Client: The target is the plasmid maintenance system killer protein from the Terrabacteria group: MAFERQAYKRLDILEAAPNKEALMQLPSNRFEALSGDRKGQYSIRINNKWRICFNWPDDSPTPFNIEIVDYH

The starting nanobody, numbered sequentially, is: QVQLQESGGGLVQAGGSLRLSCAASGSTSNILRLGWYRQAPGKQRELLASINRAGKTYYADSVKDRFTISRDNAKNTVYLQINSLKPEDTAVYYCNSQVVSIGKPNEDYWGQGTQVTVSS

Predicted structure:
């Protein structure tokens, strides 16, 4: 079970989701609205160290600015 | 690392069609999206179309009813069908992959480009 496989699985979940509410409904995502320097962004969890951050305004059909960042 | 190899360009008369191909190789599992851009002399490179991991597509307004992007996941190849070509479509067409990087900015990889020349 390599980190890369966990990351790509979570990326696939993100990119297949019809909206950000669908991400909230899967508890393993640990969906979070971000604050501070990332206000307006959201995240979902890959593992204890890494998360996927992205923008998803209400008028967008897809997320964008997708990045893998650490928890901090 | 991702390597991209384009093909399918050439000389075509106005009203004609071409199918461009872009074969991706290397570490392709971290590709977020594959896309096609073009650049005419003296102009900035412009995004034409892209396709993400889920198969969702984007098209620039200037081309959306004439160009079609598609992907063959088994071959790691993305295609751009370009129809009803106009002299204004003359440019070098580039394949791009946007690749997610862990803990650092995402990276873009580019192909060498393929020339499309549309004569009137």
């Amino acid at each position: 079970m390599a980190f890369e496989r966990q990351a790509y699985k979570r990326l696939d979940i993100l990119e297949a989701a019809p909206n950000k509410e669908a991400l909230m409904q899967l508890p393993s995502n640990r969906f979070e609205a971000l604050s501070g320097d990332r206000k307006g962004q959201y995240s979902i969890r890959i593992n204890n160290k890494w998360r996927i951050c992205f923008n998803w305004p209400d008028d967008s059909p897809t997320p964008f600015n997708i990045e893998i960042v650490d928890y901090h | 690392q991702v390597q991209l190899q384009e093909s399918g360009g050439g000389l075509v008369q106005a009203g004609g069609s071409l199918r461009l191909s872009c074969a991706a190789s290397g570490s392709t599992s971290n590709i977020l999206r594959l896309g096609w851009y073009r650049q005419a002399p003296g102009k900035q490179r412009e995004l034409l179309a892209s396709i993400n991991r889920a198969g969702k597509t984007y098209y620039a307004d200037s081309v959306k009813d004439r160009f079609t992007i598609s992907r063959d996941n088994a071959k790691n190849t993305v295609y751009l069908q370009i129809n009803s070509l106009k002299p204004e479509d003359t440019a070098v067409y580039y394949c791009n992959s946007q690749v997610v990087s862990i803990g650092k900015p995402n990276e873009d990889y580019w192909g060498q480009g393929t020339q499309v020349t549309v004569s009137s």

Consultant: All structures and outcomes here are computed predictions, not measurements.

Client: In the first trial, is swapping the binder's Ser101 to Lys and Lys104 to Thr likely to strengthen binding?

Consultant: No, it's probably neutral, so the starting design remains the baseline. Both CDR3 residues only graze target Ile68. Lys101 does likewise and Thr104 has no lasting contact, so little seems gained or lost.

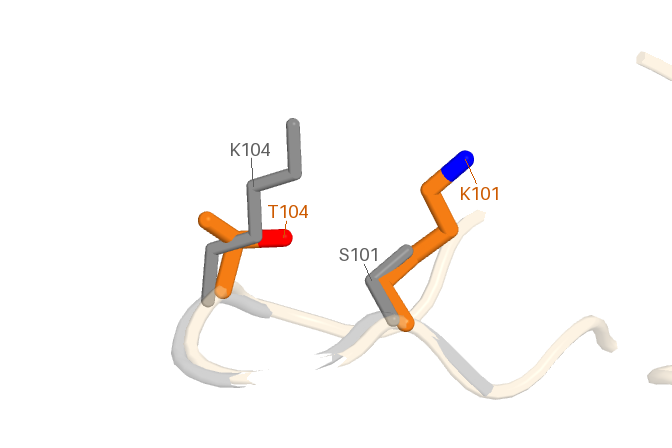
Ser101 to Lys and Lys104 to Thr, with old side chains gray and new ones orange; target residues, otherwise blue, are too distant to draw. These views use one predicted model apiece and draw its polar contacts as dashes; the text counts only contacts that most of the models share.

Client: Does Leu32 to Val with Arg33 to Ile bind more tightly than the baseline?

Consultant: No; predicted binding is far weaker. In CDR1, Leu32 rests against target Leu11 and Ile66, while Arg33 skims target Glu15 and Pro63. The variant can't be reliably placed, but it may miss leucine's reach or the positive charge near Glu15.

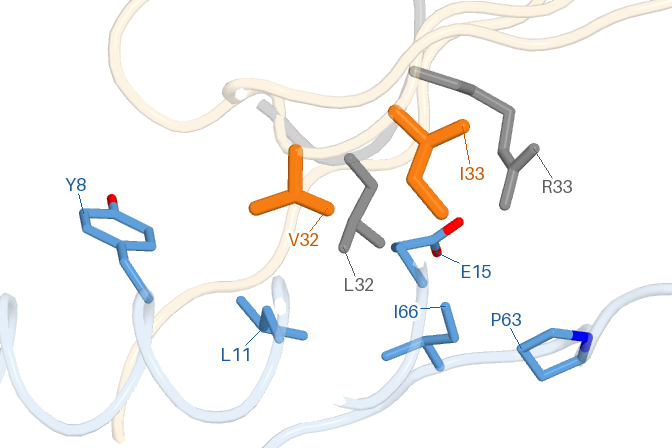
Leu32 to Val and Arg33 to Ile, with target Leu11, Glu15, Pro63 and Ile66.

Client: Is Leu32 to Met with Ile102 to Val stronger or weaker?

Consultant: Weaker, by prediction, with no dependable pose. Binder Ile102 normally sits against target Phe3, Trp50 and Ile68. Valine may underfill that hydrophobic patch, or flexible methionine may fit target Leu11 and Ile66 less well.

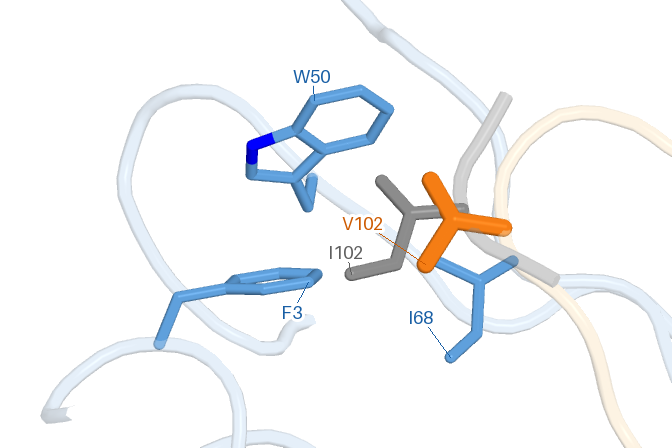
Ile102 to Val, with target Phe3, Trp50 and Ile68.

Client: Is Asn52 to Asp with Ile102 to Phe worth pursuing?

Consultant: No, it should bind far worse, and its placement is uncertain. Asn52 in CDR2 hydrogen-bonds to target Glu15, which aspartate could repel. Phenylalanine might also crowd the hydrophobic patch.

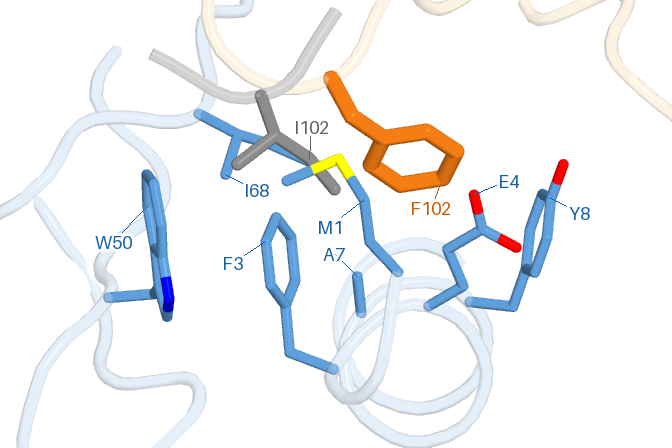
Ile102 to Phe, with target residues including Phe3, Trp50 and Ile68.

Client: Might Ser29 to Asn, Gly103 to Asn and Lys104 to Arg bind more poorly?

Consultant: No; this should bind far better, and it becomes the baseline. Asn103 keeps glycine's backbone hydrogen bond with target Ile68 and adds a bond to the backbone of Asp70. Arg104's backbone bonds to target Glu67, while Asn29 stays against target Tyr8. Elsewhere, binder Asn30 and Arg33 gain hydrogen bonds to target Tyr8 and Pro63, respectively. Firmer pairing with the target's strand may explain the gain, though this trial isolates no swap.

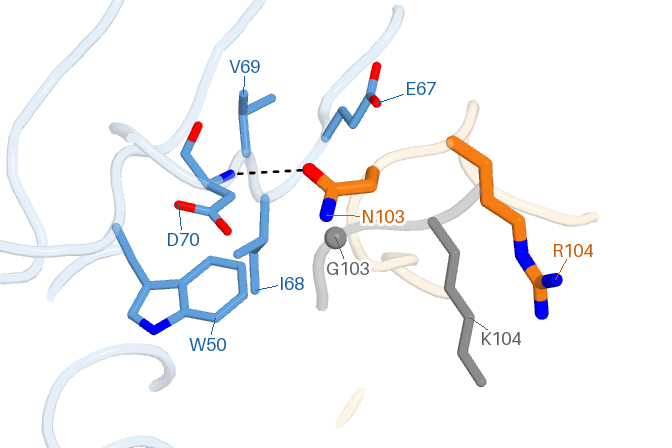
Gly103 to Asn and Lys104 to Arg, with target Glu67, Ile68 and Asp70.

Client: Are Arg33 to Gln, Ala54 to Asp and Arg104 to Tyr likely to strengthen binding?

Consultant: No, they probably weaken it greatly, and no clear pose emerges. Glutamine can't keep Arg33's salt bridge to target Glu15. Ala54 lies against that same glutamate, so aspartate may be repelled. Tyrosine's part is unclear.

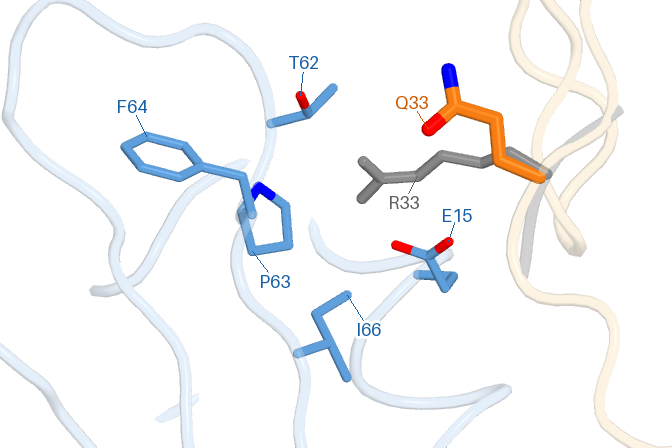
Arg33 to Gln, overlaid on the earlier pose, with target Glu15 and Pro63.

Client: Do Asn29 to Ser, Asn30 to Gly and Arg104 to Gly give tighter binding?

Consultant: No; modelled binding is weaker. Ser29 still meets target Tyr8, but Gly30 loses the hydrogen bond to it, and Gly104 loses the bond to target Glu67. Binder Arg33 also loses its salt bridge. Despite some new contacts elsewhere, the glycines may leave the loops too flexible.

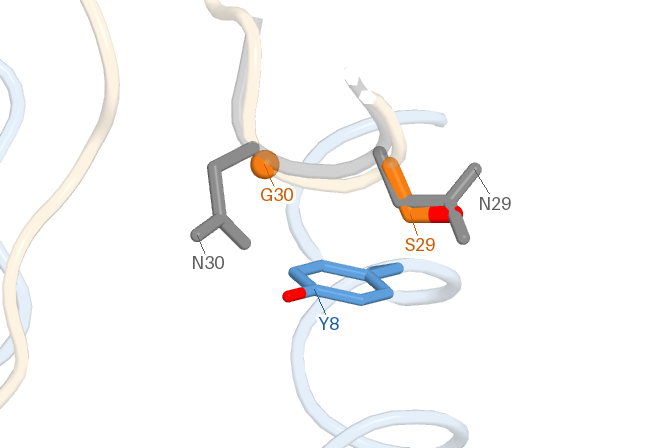
Asn29 to Ser and Asn30 to Gly, with target Tyr8.

Client: Is the variant with Asn30 to Ile, Asn52 to Asp and Asn106 to His stronger or weaker?

Consultant: Much weaker, as computed, with no trustworthy pose. Isoleucine's side chain can't hydrogen-bond to target Tyr8, and aspartate again risks repelling target Glu15. Asn106 only brushes the target in this baseline, so its contacts explain little.

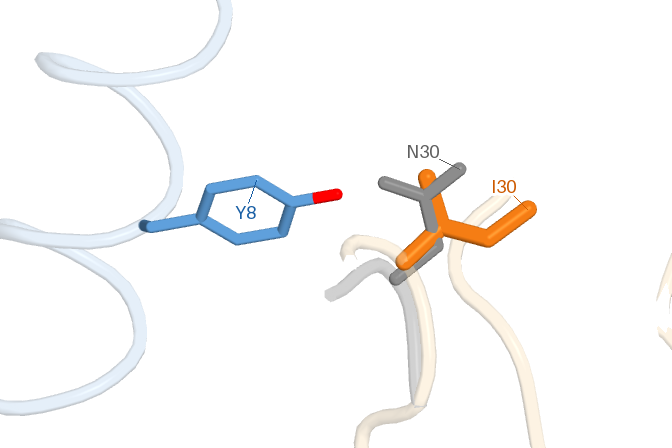
Asn30 to Ile, with target Tyr8.

Client: Is Asn29 to Ser with Arg104 to Lys worth pursuing?

Consultant: Yes, it should bind better, and it becomes the baseline. Both positions keep their contacts, so the benefit may be indirect: binder Pro105 now meets target Asn65, and Asn106 pairs backbones with target Ile66. Only Gly103 to Asn now differs from the start, which isolates that swap as a large predicted gain.

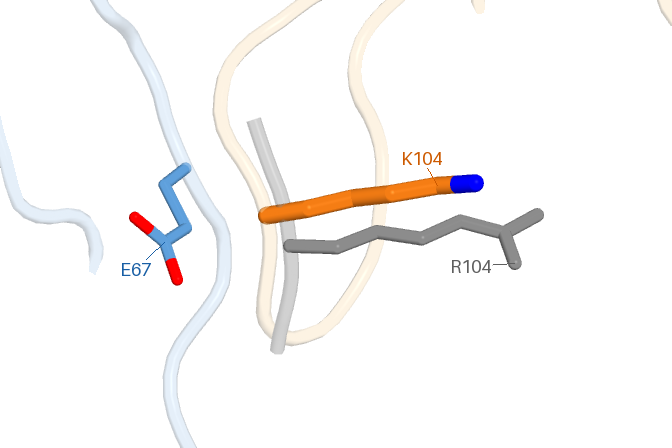
Arg104 to Lys, with target Glu67.

Client: Might Gln98 to Glu, Lys104 to Arg and Asn106 to Ser bind more poorly?

Consultant: Yes, poorer binding is expected. Position 98 has no stable contact either way, and Arg104 keeps the backbone bond. Ser106 loses asparagine's hydrogen bonds to the backbone of target Asn65 and Ile66, plausibly loosening CDR3.

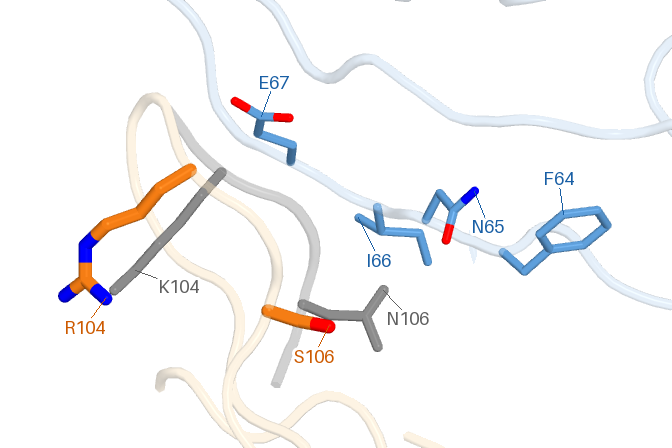
Asn106 to Ser and Lys104 to Arg, with target Asn65, Ile66 and Glu67.

Client: Are Ser29 to Asn, Ala54 to Val and Asn106 to Ser likely to strengthen binding?

Consultant: No, they probably weaken it. Asn29 stays on target Tyr8, and Val54 adds contact with target Asp12. But Ser106 again gives up the bonds to the target's backbone, which may outweigh any benefit.

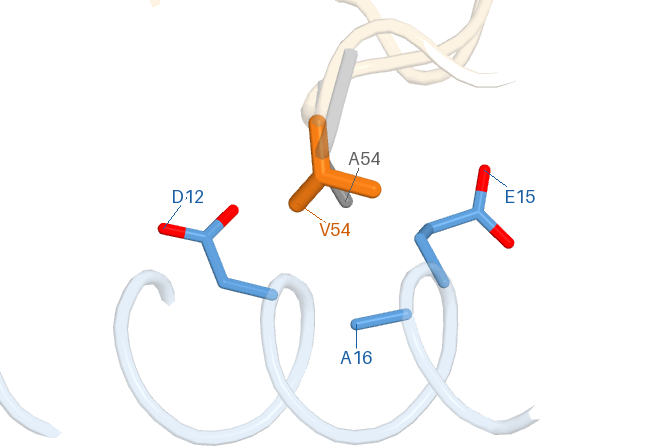
Ala54 to Val, with target Asp12, Glu15 and Ala16.

Client: Does Ser29 to Tyr with Asn103 to Val bind more tightly?

Consultant: No; predicted binding is far weaker, and the pose is unresolved. Branched valine may resist a backbone shape that glycine and asparagine readily adopt when pairing with target Ile68. Tyrosine could also crowd target Tyr8.

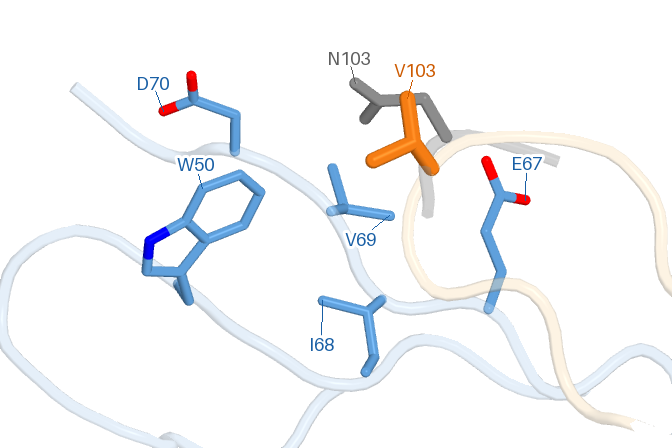
Asn103 to Val, overlaid on the earlier pose, with target Trp50, Ile68 and Asp70.

Client: Do Arg53 to Leu, Ala54 to Tyr and Pro105 to Arg make a stronger or weaker binder?

Consultant: Much weaker, by prediction, with no reliable placement. Leucine can't reproduce Arg53's salt bridge to target Asp12. Tyrosine may be too bulky against the target's helix, and replacing proline may slacken the loop beside target Asn65.

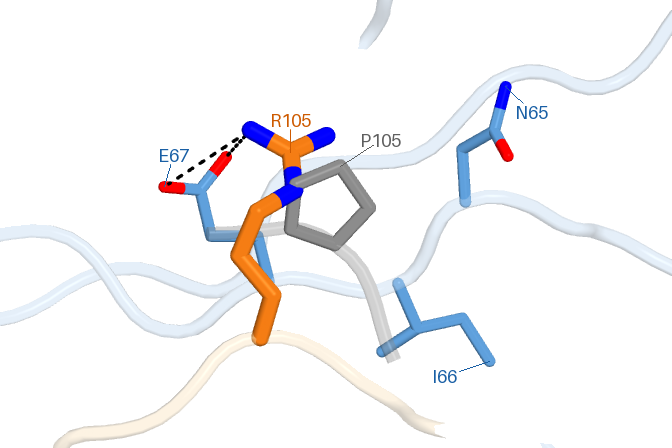
Pro105 to Arg, with target Asn65, Ile66 and Glu67.

Client: Is Ser29 to Gln with Ala54 to Val worth pursuing?

Consultant: Yes, it should bind better, and it becomes the baseline. Gln29 keeps the contact with target Tyr8. Val54 covers target Glu15 and Ala16 as alanine does, and also reaches Asp12. That modest extra bulk may help, this time with binder Asn106 intact, though either swap could be responsible.

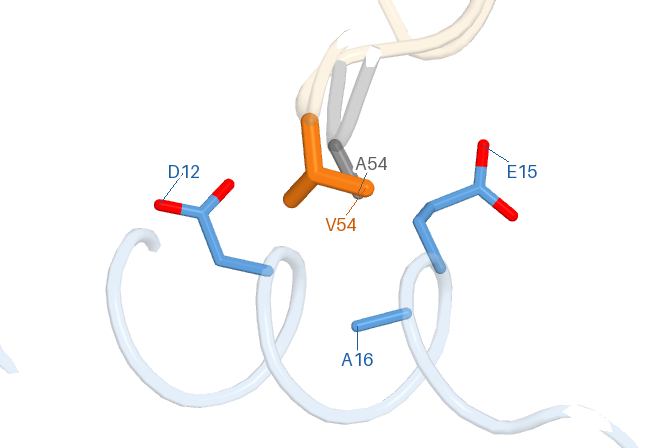
Ala54 to Val, with target Asp12, Glu15 and Ala16.

Client: Might Asn30 to Ser, Ser101 to Leu and Asn106 to Ser bind more poorly?

Consultant: Yes, poorer binding is expected. Ser30 loses hydrogen bonds to target Met1 and Tyr8, along with contact with Phe3, and Ser106 again loses its hold on the target's backbone. Leu101 preserves backbone pairing with target Ile68, so the shortened side chains seem likelier causes.

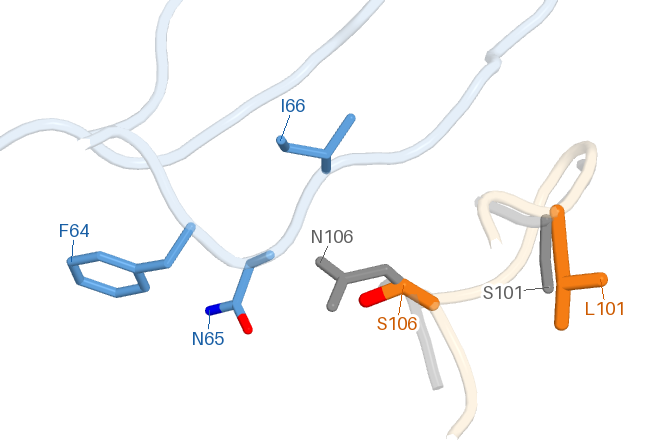
Asn106 to Ser and Ser101 to Leu, with target Phe64, Asn65 and Ile66.

Client: Is Ile102 to Thr with Asn103 to Ser likely to strengthen binding?

Consultant: No, it probably weakens it greatly. Ile102 nestles against target Met1, Phe3 and Trp50, whereas smaller, polar threonine keeps only Phe3. Ser103 loses the bonds to target Ile68 and Asp70. Either loss could matter.

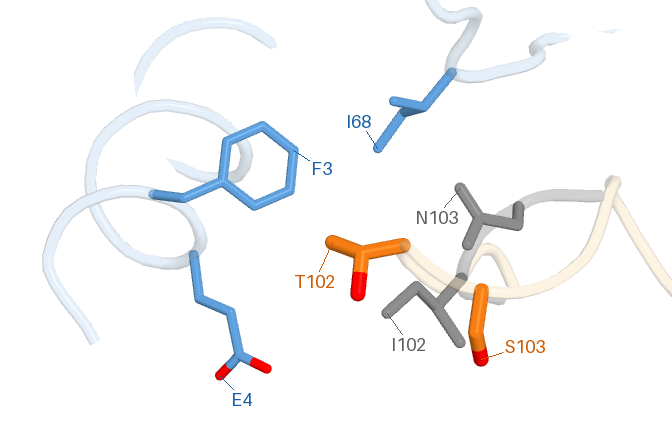
Ile102 to Thr and Asn103 to Ser, with the old binder overlaid on the new pose beside target Phe3, Glu4 and Ile68.

Client: Which design is best overall?

Consultant: The one carrying Ser29 to Gln, Ala54 to Val and Gly103 to Asn. Its interface is confidently modelled, and it is predicted to bind far better than the start: QVQLQESGGGLVQAGGSLRLSCAASGSTQNILRLGWYRQAPGKQRELLASINRVGKTYYADSVKDRFTISRDNAKNTVYLQINSLKPEDTAVYYCNSQVVSINKPNEDYWGQGTQVTVSS

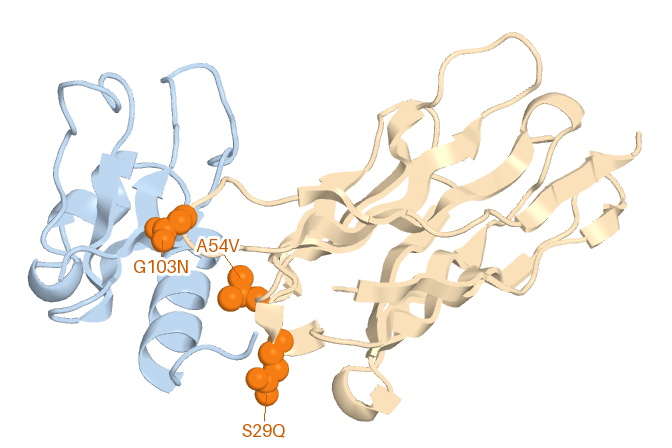
The final complex, with the target pale blue, the binder pale orange and side chains that differ from the start as orange spheres.

Client: What does this target want from a binder?

Consultant: The predictions favor a CDR3 that hydrogen-bonds along target Asn65 to Asp70. Binder Asn103 has the clearest support, with hydrophobic Ile102 and polar Asn106 apparently helping. Against the target's acidic helix, they favor positive Arg33 and Arg53, neutral Asn52 and compact Val54 on the binder. Binder Gln29 and Asn30 suit target Tyr8, and Leu32 suits target Ile66.

They argue against acids at binder positions 52 and 54, resizing Ile102, valine or serine at 103, and shortening Asn30 or Asn106. Those cautions are inferences, since each comes from swaps made together.